Substitutions in a minibinder against a bacterial T5 Orf172 domain protein

The starting design was a 63-residue minibinder that lay against its target through an N-terminal loop and its first and third helices. The target was a bacterial protein, or possibly one domain of it, known as bacteriophage T5 Orf172 DNA-binding domain-containing protein. However plausible, the structures and binding effects described here were predicted, not measured.

Target sequence: MEEYKYNKIPLTPAIIEDLIIALLNGKTIKRDEIVKTVLEYHKNNGGLLPSSKDFPRSVKKALANLSKKGWVSNKSYGFWEVHKEDSPIVEGNDAQEEEATKEVEIPELAVYGSGSSAVYLYYFENYKKLALLQNKQTWPCKIGKSDSDPVIRILSQVSTALPEVPTIEYIIKTNDASLLETMLHSILKLKGKKVESSPGSEWFDTNPKEVIELIELVNKNLLDA

Starting design: QNLDFDYSKLTYDKLMKLIDESKNLTEEQKKEFKSELEYYFEKGMEEKYLKFAIIVLAAIVAF

Predicted structure:
């Protein structure tokens, strides 16, 4: 069996470019699907996942480079056509990303616990800032689960449609994320902390420390018998 | 700090003790929770038992 060319190598803009062409040439596809396809293929074939700090910048750079070569084009908001074999002579389209790409500050990802699944917590930094300016200690936090690789799930969300980069506070690994998520959601709902105006059911008016303390309290009750 | 959530530690006897010791539950709630947990446990309904046990534990911890 042939080794994957990028085995044990983290994704770079150049590798992302190569994978987009290899996997998606001839297709018109949404950016988040491009990102998901590249990440899953790379990881499934033994490649290293990128750091969360660098990945959104790497995706943006890769798409810009392919566009300069005339091998991708943005046909509508969020849809990209990959067309290396239909590549005409590229006109001097100078809407390239020559300006320094603004750095996206993605915090160091804290990983706690152990197991095959995970519960994650993230929020939007501007909601935290607003809460603190209003002398509040809580803000809308998303508490969700992933039965597979939560890093791929979060990286896909960060890379595609969000109006700002979320602050990913931590991941808590566990053997059954559904049970831990249900536990946390139930406690927070009973405490009246569910954000009722959100379109999703996974948002709570809390903070990362409170959720950690809830897990510690649950564990204390489980051990004190 | 220990953030490993190990639900295997939520044994039947331990949960019954936690219900009895709870200050947040009325005596009728304690009876109802214990009865429903006992039913699932005796019938071997592991998934329903675990889901309900988690809800009961959440009620004990929330307050």
């Amino acid at each position: 069996m042939e080794e994957y060319k990028y085995n044990k190598i983290p994704l770079t803009p150049a590798i992302i470019e190569d994978l987009i062409i290899a996997l998606l040439n001839g297709k018109t596809i949404k950016r988040d699907e491009i990102v998901k396809t590249v990440l899953e293929y790379h990881k499934n074939n033994g490649g290293l996942l990128p750091s969360s700090k660098d990945f959104p910048r790497s995706v943006k750079k890769a798409l810009a480079n392919l566009s300069k070569k005339g091998w991708v084009s943005n046909k509508s908001y969020g849809f990209w056509e990959v067309h290396k074999e239909d590549s005409p002579i590229v006109e001097g389209n100078d809407a390239q990303e020559e300006e320094a790409t603004k750095e996206v500050e993605i915090p160091e990802l804290a990983v706690y616990g152990s197991g095959s699944s995970a519960v994650y917590l993230y929020y939007f930094e501007n909601y935290k800032k607003l809460a603190l300016l209003q002398n509040k200690q809580t803000w809308p936090c998303k508490i969700g689960k992933s039965d597979s690789d939560p890093v791929i799930r979060i990286l896909s969300q960060v890379s595609t449609a969000l109006p700002e980069v979320p602050t990913i506070e931590y991941i808590i690994k566990t053997n059954d994320a559904s049970l831990l998520e249900t536990m946390l959601h139930s406690i927070l709902k009973l405490k009246g902390k569910k954000v009722e105006s959100s379109p999703g059911s996974e948002w709570f008016d809390t903070n990362p420390k409170e959720v950690i303390e809830l897990i510690e309290l649950v564990n204390k009750n489980l051990l004190d018998a | 700090q220990n953030l490993d959530f190990d639900y295997s530690k939520l044994t039947y006897d331990k949960l019954m003790k936690l219900i009895d010791e709870s200050k947040n539950l009325t005596e009728e709630q304690k009876k109802e929770f214990k009865s429903e947990l006992e039913y699932y446990f005796e019938k071997g309904m592991e998934e329903k038992y675990l889901k309900f046990a988690i809800i009961v534990l959440a009620a004990i911890v929330a307050f």

In the binder's loop, Leu3 rested on target Tyr112, Ile212, Ile215 and Glu216, and Phe5 sat among target Leu179, Leu180, Met183, Val218 and Leu222. The third helix crossed two helical stretches of the target, around Met183 and Val218, while the first helix met the target's C-terminal end.

V61I, in the third helix, was predicted to bind worse than the starting design. Both side chains touched target Ile187, Leu217 and Val218, so the contacts did not explain the loss, although the extra carbon may have fitted poorly.

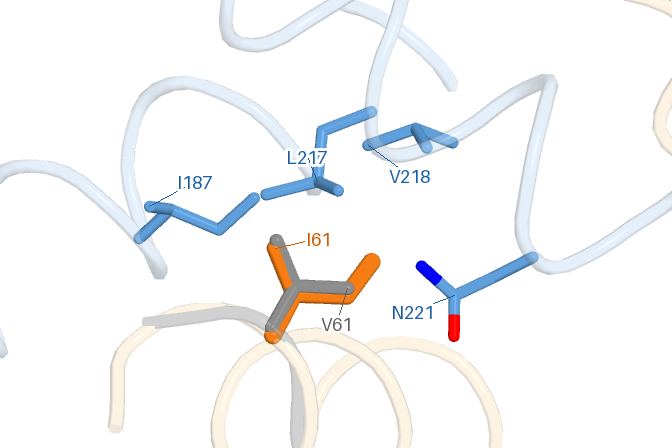
V61I beside target Ile187, Leu217 and Val218, with the old side chain gray, the new one orange and target residues blue. These views use one predicted model apiece and draw its polar contacts as dashes; only those that persist from model to model count as bonds in the text.

F5E made binding far less likely, by the model. Phe5 had joined a nonpolar cluster while its backbone hydrogen-bonded to target Thr174, whereas the glutamate variant could not be placed reliably. Burying a carboxylate among leucines and methionine was probably too costly.

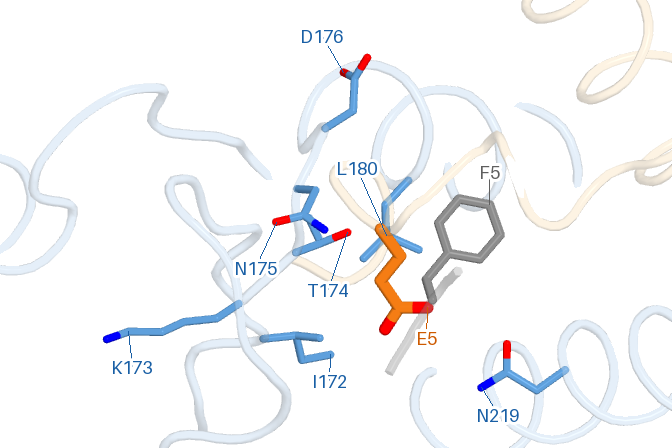
F5E laid onto the earlier design's pose, near target Thr174, Asp176 and Leu180.

With L57R, predicted affinity was far lower. Leu57 had reached from the third helix to target Met183 and Leu222, bridging the two helical stretches. No dependable binding mode emerged with arginine, whose long, charged side chain presumably did not suit that oily space.

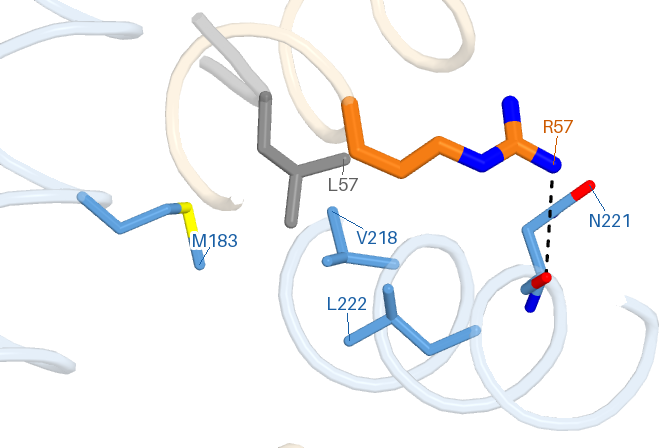
L57R with target Met183, Val218, Asn221 and Leu222.

I54H was a much poorer predicted binder. Ile54 had lain against target Thr182 and Met183, and with histidine the binder's position became uncertain. A flat, polar ring seemed a poor replacement for a branched aliphatic group.

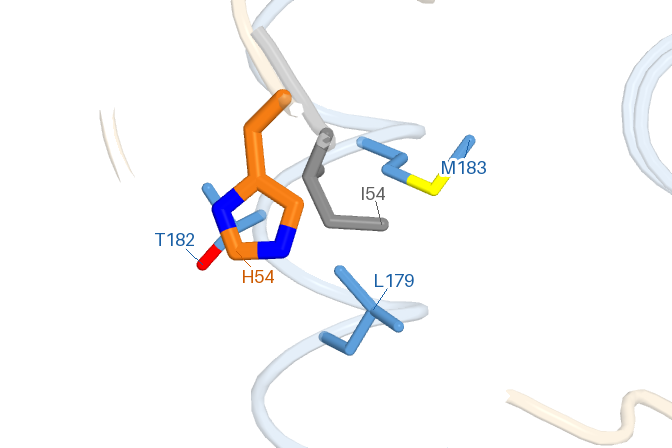
I54H with target Leu179, Thr182 and Met183.

The variant combining L3R and I54E was predicted to bind far worse. It put charges at two largely nonpolar contacts, one around target Ile212 and Ile215 and the other at target Met183, and gave no convincing complex. Either substitution, or both, could have been responsible.

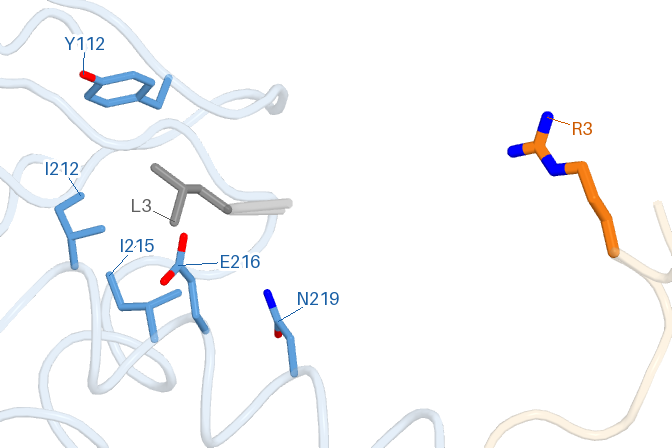
L3R laid onto the earlier design's pose, near target Tyr112, Ile212, Ile215 and Glu216.

L18K, in the first helix, left predicted affinity about the same, and the starting design remained the running best. Lysine kept leucine's contact with target Asn221 and added a hydrogen bond to its backbone. Among other shifts, binder Lys14 lost its bond to the backbone of target Leu222, so gains and losses may have cancelled.

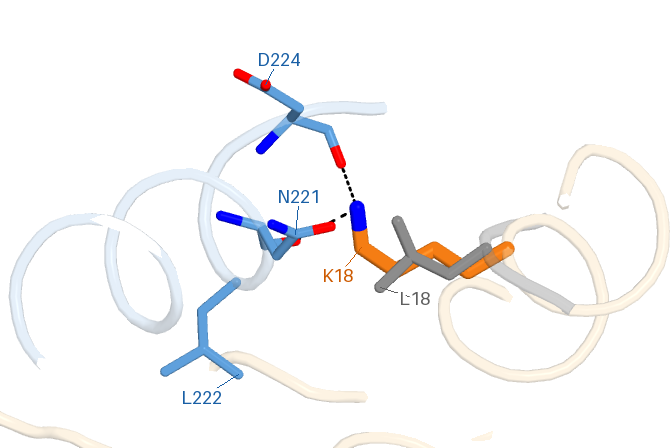
L18K with target Asn221, Leu222 and Asp224.

F5R lowered predicted affinity sharply. Where phenylalanine had nestled against target Leu179, Leu180 and Met183, arginine yielded no trustworthy arrangement. Taken with F5E, this suggested that the site rejected charge of either sign.

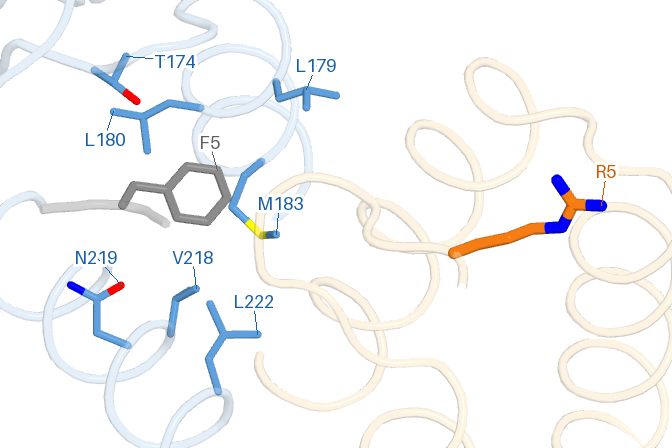
F5R laid onto the earlier design's pose, among target Leu179, Leu180, Met183 and Val218.

F5Y together with F63Y gave a poorer predicted binder. Tyr5 retained target Leu180, Val218 and Leu222 and added Asn219, but lost Leu179, Met183 and the backbone bond to Thr174. At the binder's C-terminus, Tyr63 only grazed target Leu190, where phenylalanine had made no lasting contact. The hydroxyl at position 5 was the likelier cause, though it was not tested alone.

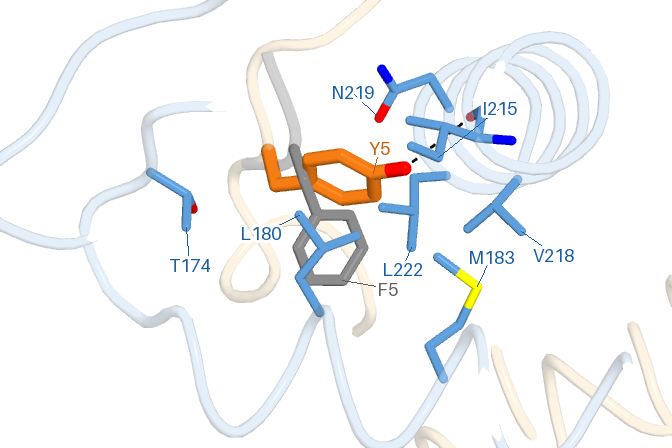
F5Y with target Thr174, Leu180, Val218, Asn219 and Leu222.

Q1N made no appreciable difference to predicted binding and was not kept. Gln1 had brushed target Tyr112, Ile212 and Glu216, and the shorter asparagine brushed only Tyr112, consistent with a chain end that contributed little.

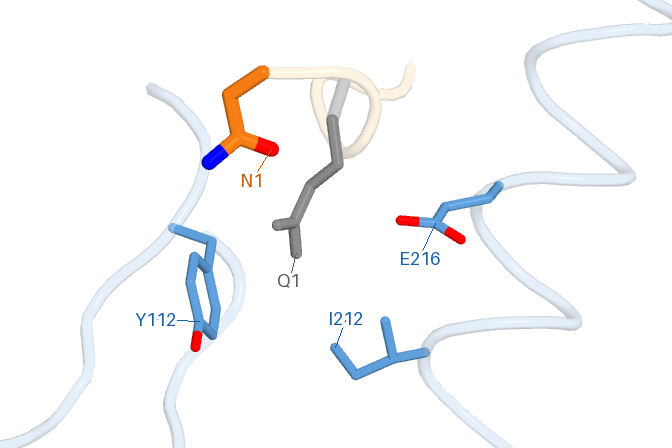
Q1N with target Tyr112, Ile212 and Glu216.

The A58P variant was far less likely to bind, by the model. Ala58 had sat against target Ser186 and Ile187, and the variant found no well-defined placement. Proline lacks the amide hydrogen needed within a helix and may have distorted the third helix where it met the target.

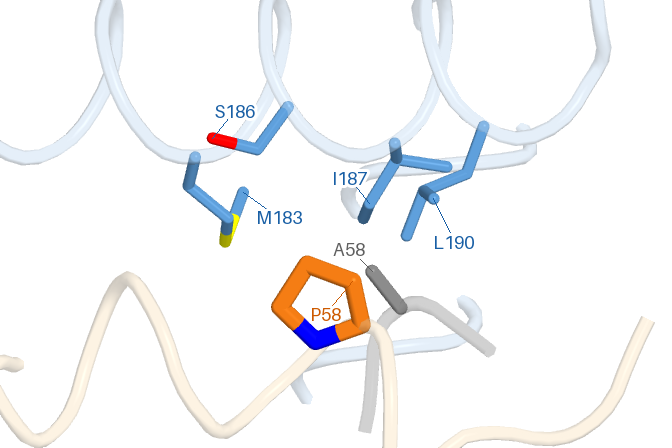
A58P with target Met183, Ser186, Ile187 and Leu190.

I54V was predicted to bind better and became the running best. Valine kept target Thr182 and Met183 and also reached Leu179. Contacts shifted elsewhere too: binder Leu57 exchanged target Met183 for Val218, binder Tyr7 and Leu18 gained target Asn175 and Ala225, respectively, and binder Phe5 and Val61 lost target Leu222 and Ile187. A smaller side chain that stayed aliphatic, unlike histidine or glutamate, may have let the helix settle more comfortably.

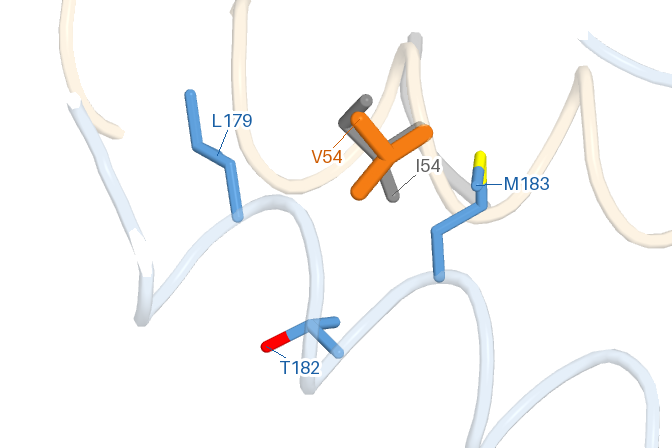
I54V with target Leu179, Thr182 and Met183.

Adding Q1M and A58L to this design made predicted affinity far lower. Gln1 had only skimmed target Glu216, whereas Ala58 had faced target Ser186 and Ile187 directly, and the variant could not be positioned with any certainty. Crowding by leucine was a reasonable explanation, but the substitutions were not separated.

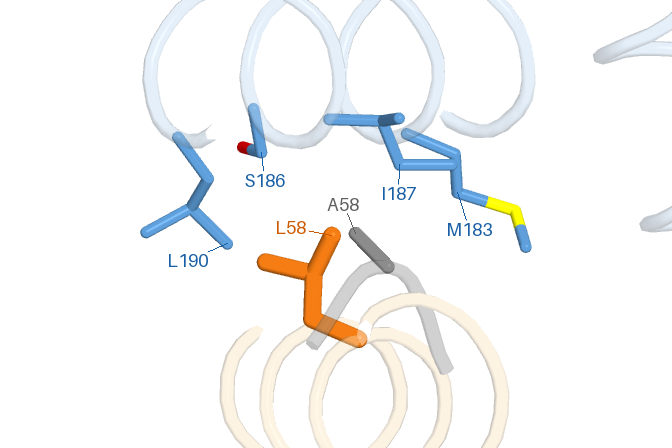
A58L with target Met183, Ser186, Ile187 and Leu190.

D4E was predicted to bind about as well as the running best and was not carried forward. Asp4 had hydrogen-bonded to the backbone of target Ser114; glutamate bonded to that serine's side chain and touched target Gly113. The backbone bond to target Asn219 persisted, and either acid appeared to serve in this part of the loop.

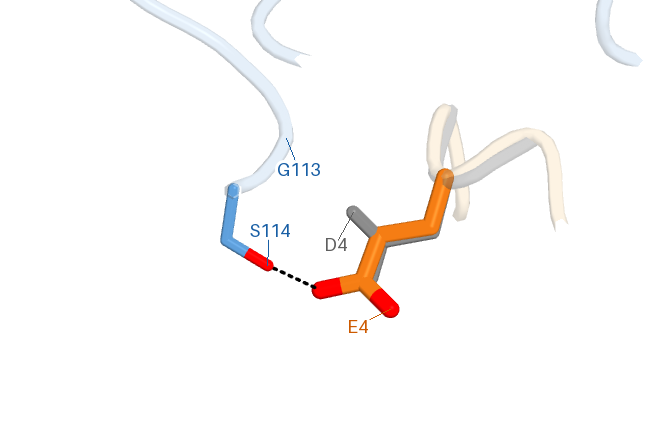
D4E with target Gly113 and Ser114.

K14R and L18V, both in the first helix, gave a better predicted binder and joined I54V in the running best. Lys14 had bonded to the backbone of target Leu222 and touched Ala225, whereas Arg14 lay against target Leu223 and bonded to its backbone. Position 18 moved from target Ala225 to Leu222. Binder Val61 regained target Ile187, while binder Leu57 lost target Val218 and binder Ala62 its backbone bond to target Lys191. A closer fit to the target's two C-terminal leucines may have helped, but neither substitution could be credited alone.

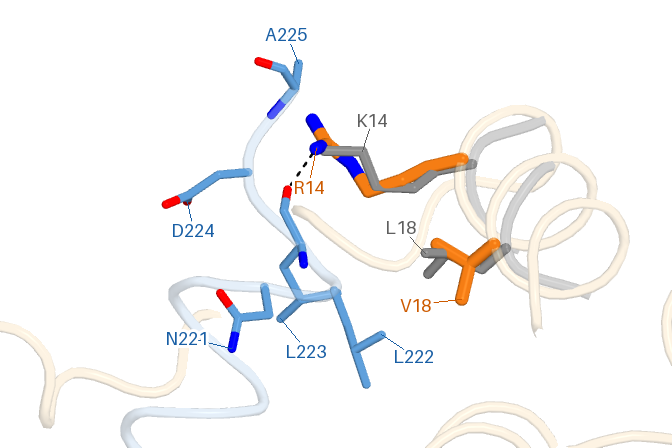
K14R and L18V with target Asn221, Leu222, Leu223 and Ala225.

L3T was predicted to bind far worse. Threonine still touched target Tyr112 and Ile212 but no longer reached Ile215 or Glu216. The shorter, more polar residue probably left this patch underfilled, and a new bond from binder Lys17 to the backbone of target Ala225 did not compensate.

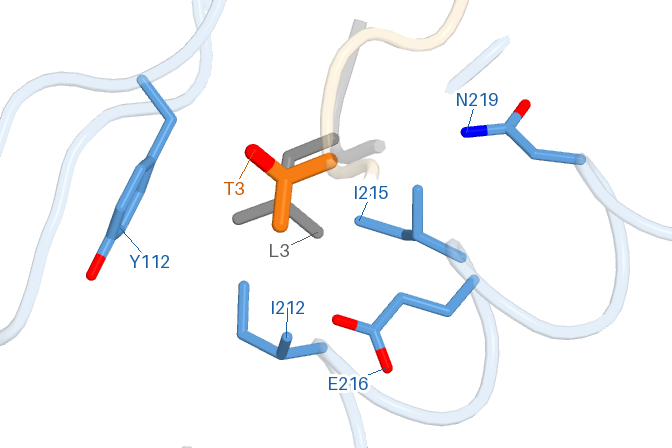
L3T, with the old binder laid onto the new pose, near target Tyr112, Ile212, Ile215 and Glu216.

F5V with I60Y made binding much less likely, by the model. Val5 touched only target Val218, giving up Leu179, Leu180, Met183 and the backbone bond to Thr174. In the third helix, Tyr60 met target Asn221 in place of the Leu222 that isoleucine had covered. Both substitutions gave up nonpolar contact, so both may have contributed, despite some new contacts elsewhere.

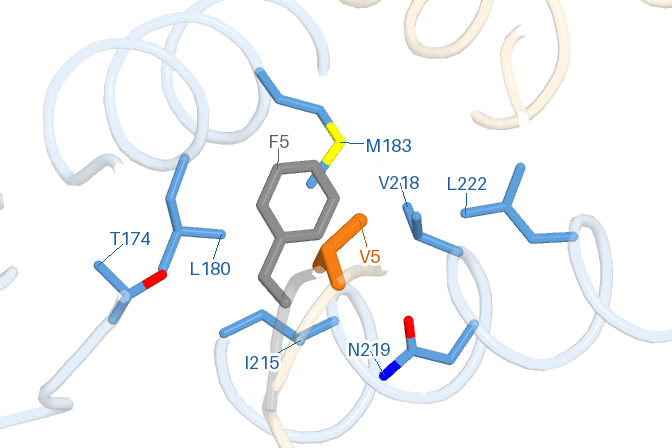
F5V with target Thr174, Leu180, Met183 and Val218.

Predicted affinity was higher with Y7S, which was added to the running best. Tyr7 had leaned on target Asn175, Asp176 and Leu179; serine instead hydrogen-bonded to Asn175 through both backbone and side chain. Binder Asp6 also bonded to that asparagine, binder Asp4 gained a bond to the side chain of target Ser114, and binder Leu57 recovered target Met183. The small polar residue apparently let the binder's loop pair more closely with the target's polar loops.

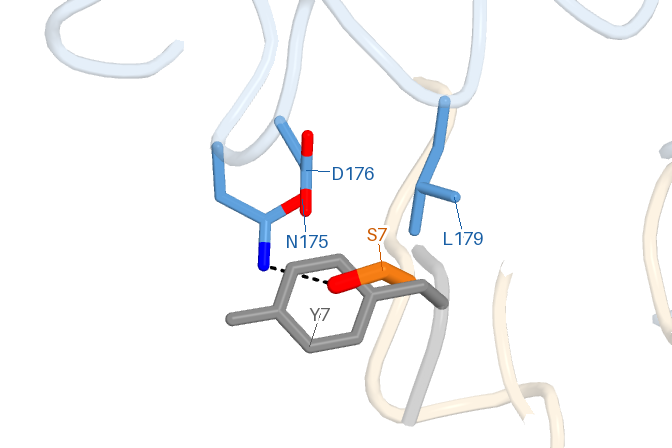
Y7S with target Asn175, Asp176 and Leu179.

K17R left predicted binding essentially unchanged and was not retained. Lys17, in the first helix, had scarcely reached target Ala225, whereas arginine rested on it and bonded to its backbone. However, binder Asp4 and Asp6 lost their bonds to target Ser114 and Asn175, and Asp6 came near the like charge of target Asp176, possibly offsetting the gain.

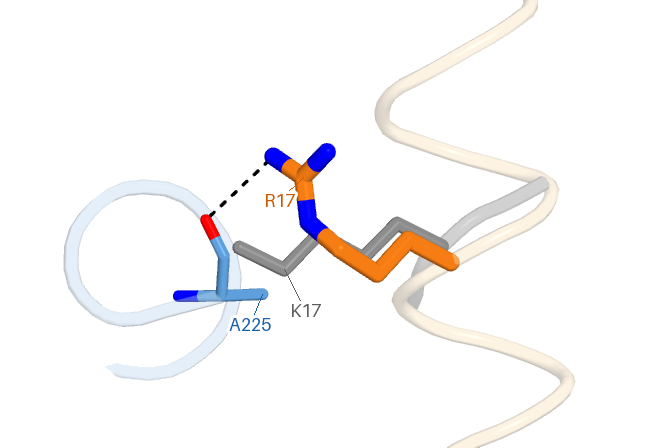
K17R with target Ala225.

The best design overall carried Y7S, K14R, L18V and I54V. It was predicted to bind far better than the starting design, with a confidently modelled interface that also included a salt bridge from binder Lys9 to target Asp224.

Final design: QNLDFDSSKLTYDRLMKVIDESKNLTEEQKKEFKSELEYYFEKGMEEKYLKFAVIVLAAIVAF

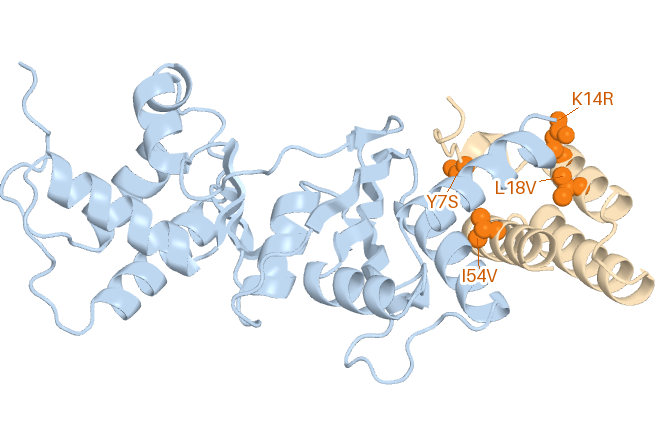
The whole final complex, with the target pale blue, the binder pale orange and the side chains that differ from the start as orange spheres.

For this target, the predictions favored a loop anchored by two sizeable nonpolar residues: Leu3 on the patch around target Ile212 and Ile215, and Phe5 against target Leu179, Leu180 and Met183. Around these anchors they favored hydrogen-bonding side chains, with an acid at position 4 for target Ser114, and Asp6 and a small Ser7 for target Asn175. The third helix did best with a compact aliphatic face of Val54, Leu57, Ala58 and Val61, and the first helix with Arg14 and Val18 together against target Leu223 and Leu222. Binder positions 1 and 17 tolerated conservative substitutions without benefit. The predictions disfavored charge at binder positions 5 and 57, a shorter polar residue at 3, histidine at 54, proline at 58 and extra bulk at 61. On the less direct evidence of paired substitutions, they also argued against arginine at 3, tyrosine or valine at 5, glutamate at 54, leucine at 58 and tyrosine at 60.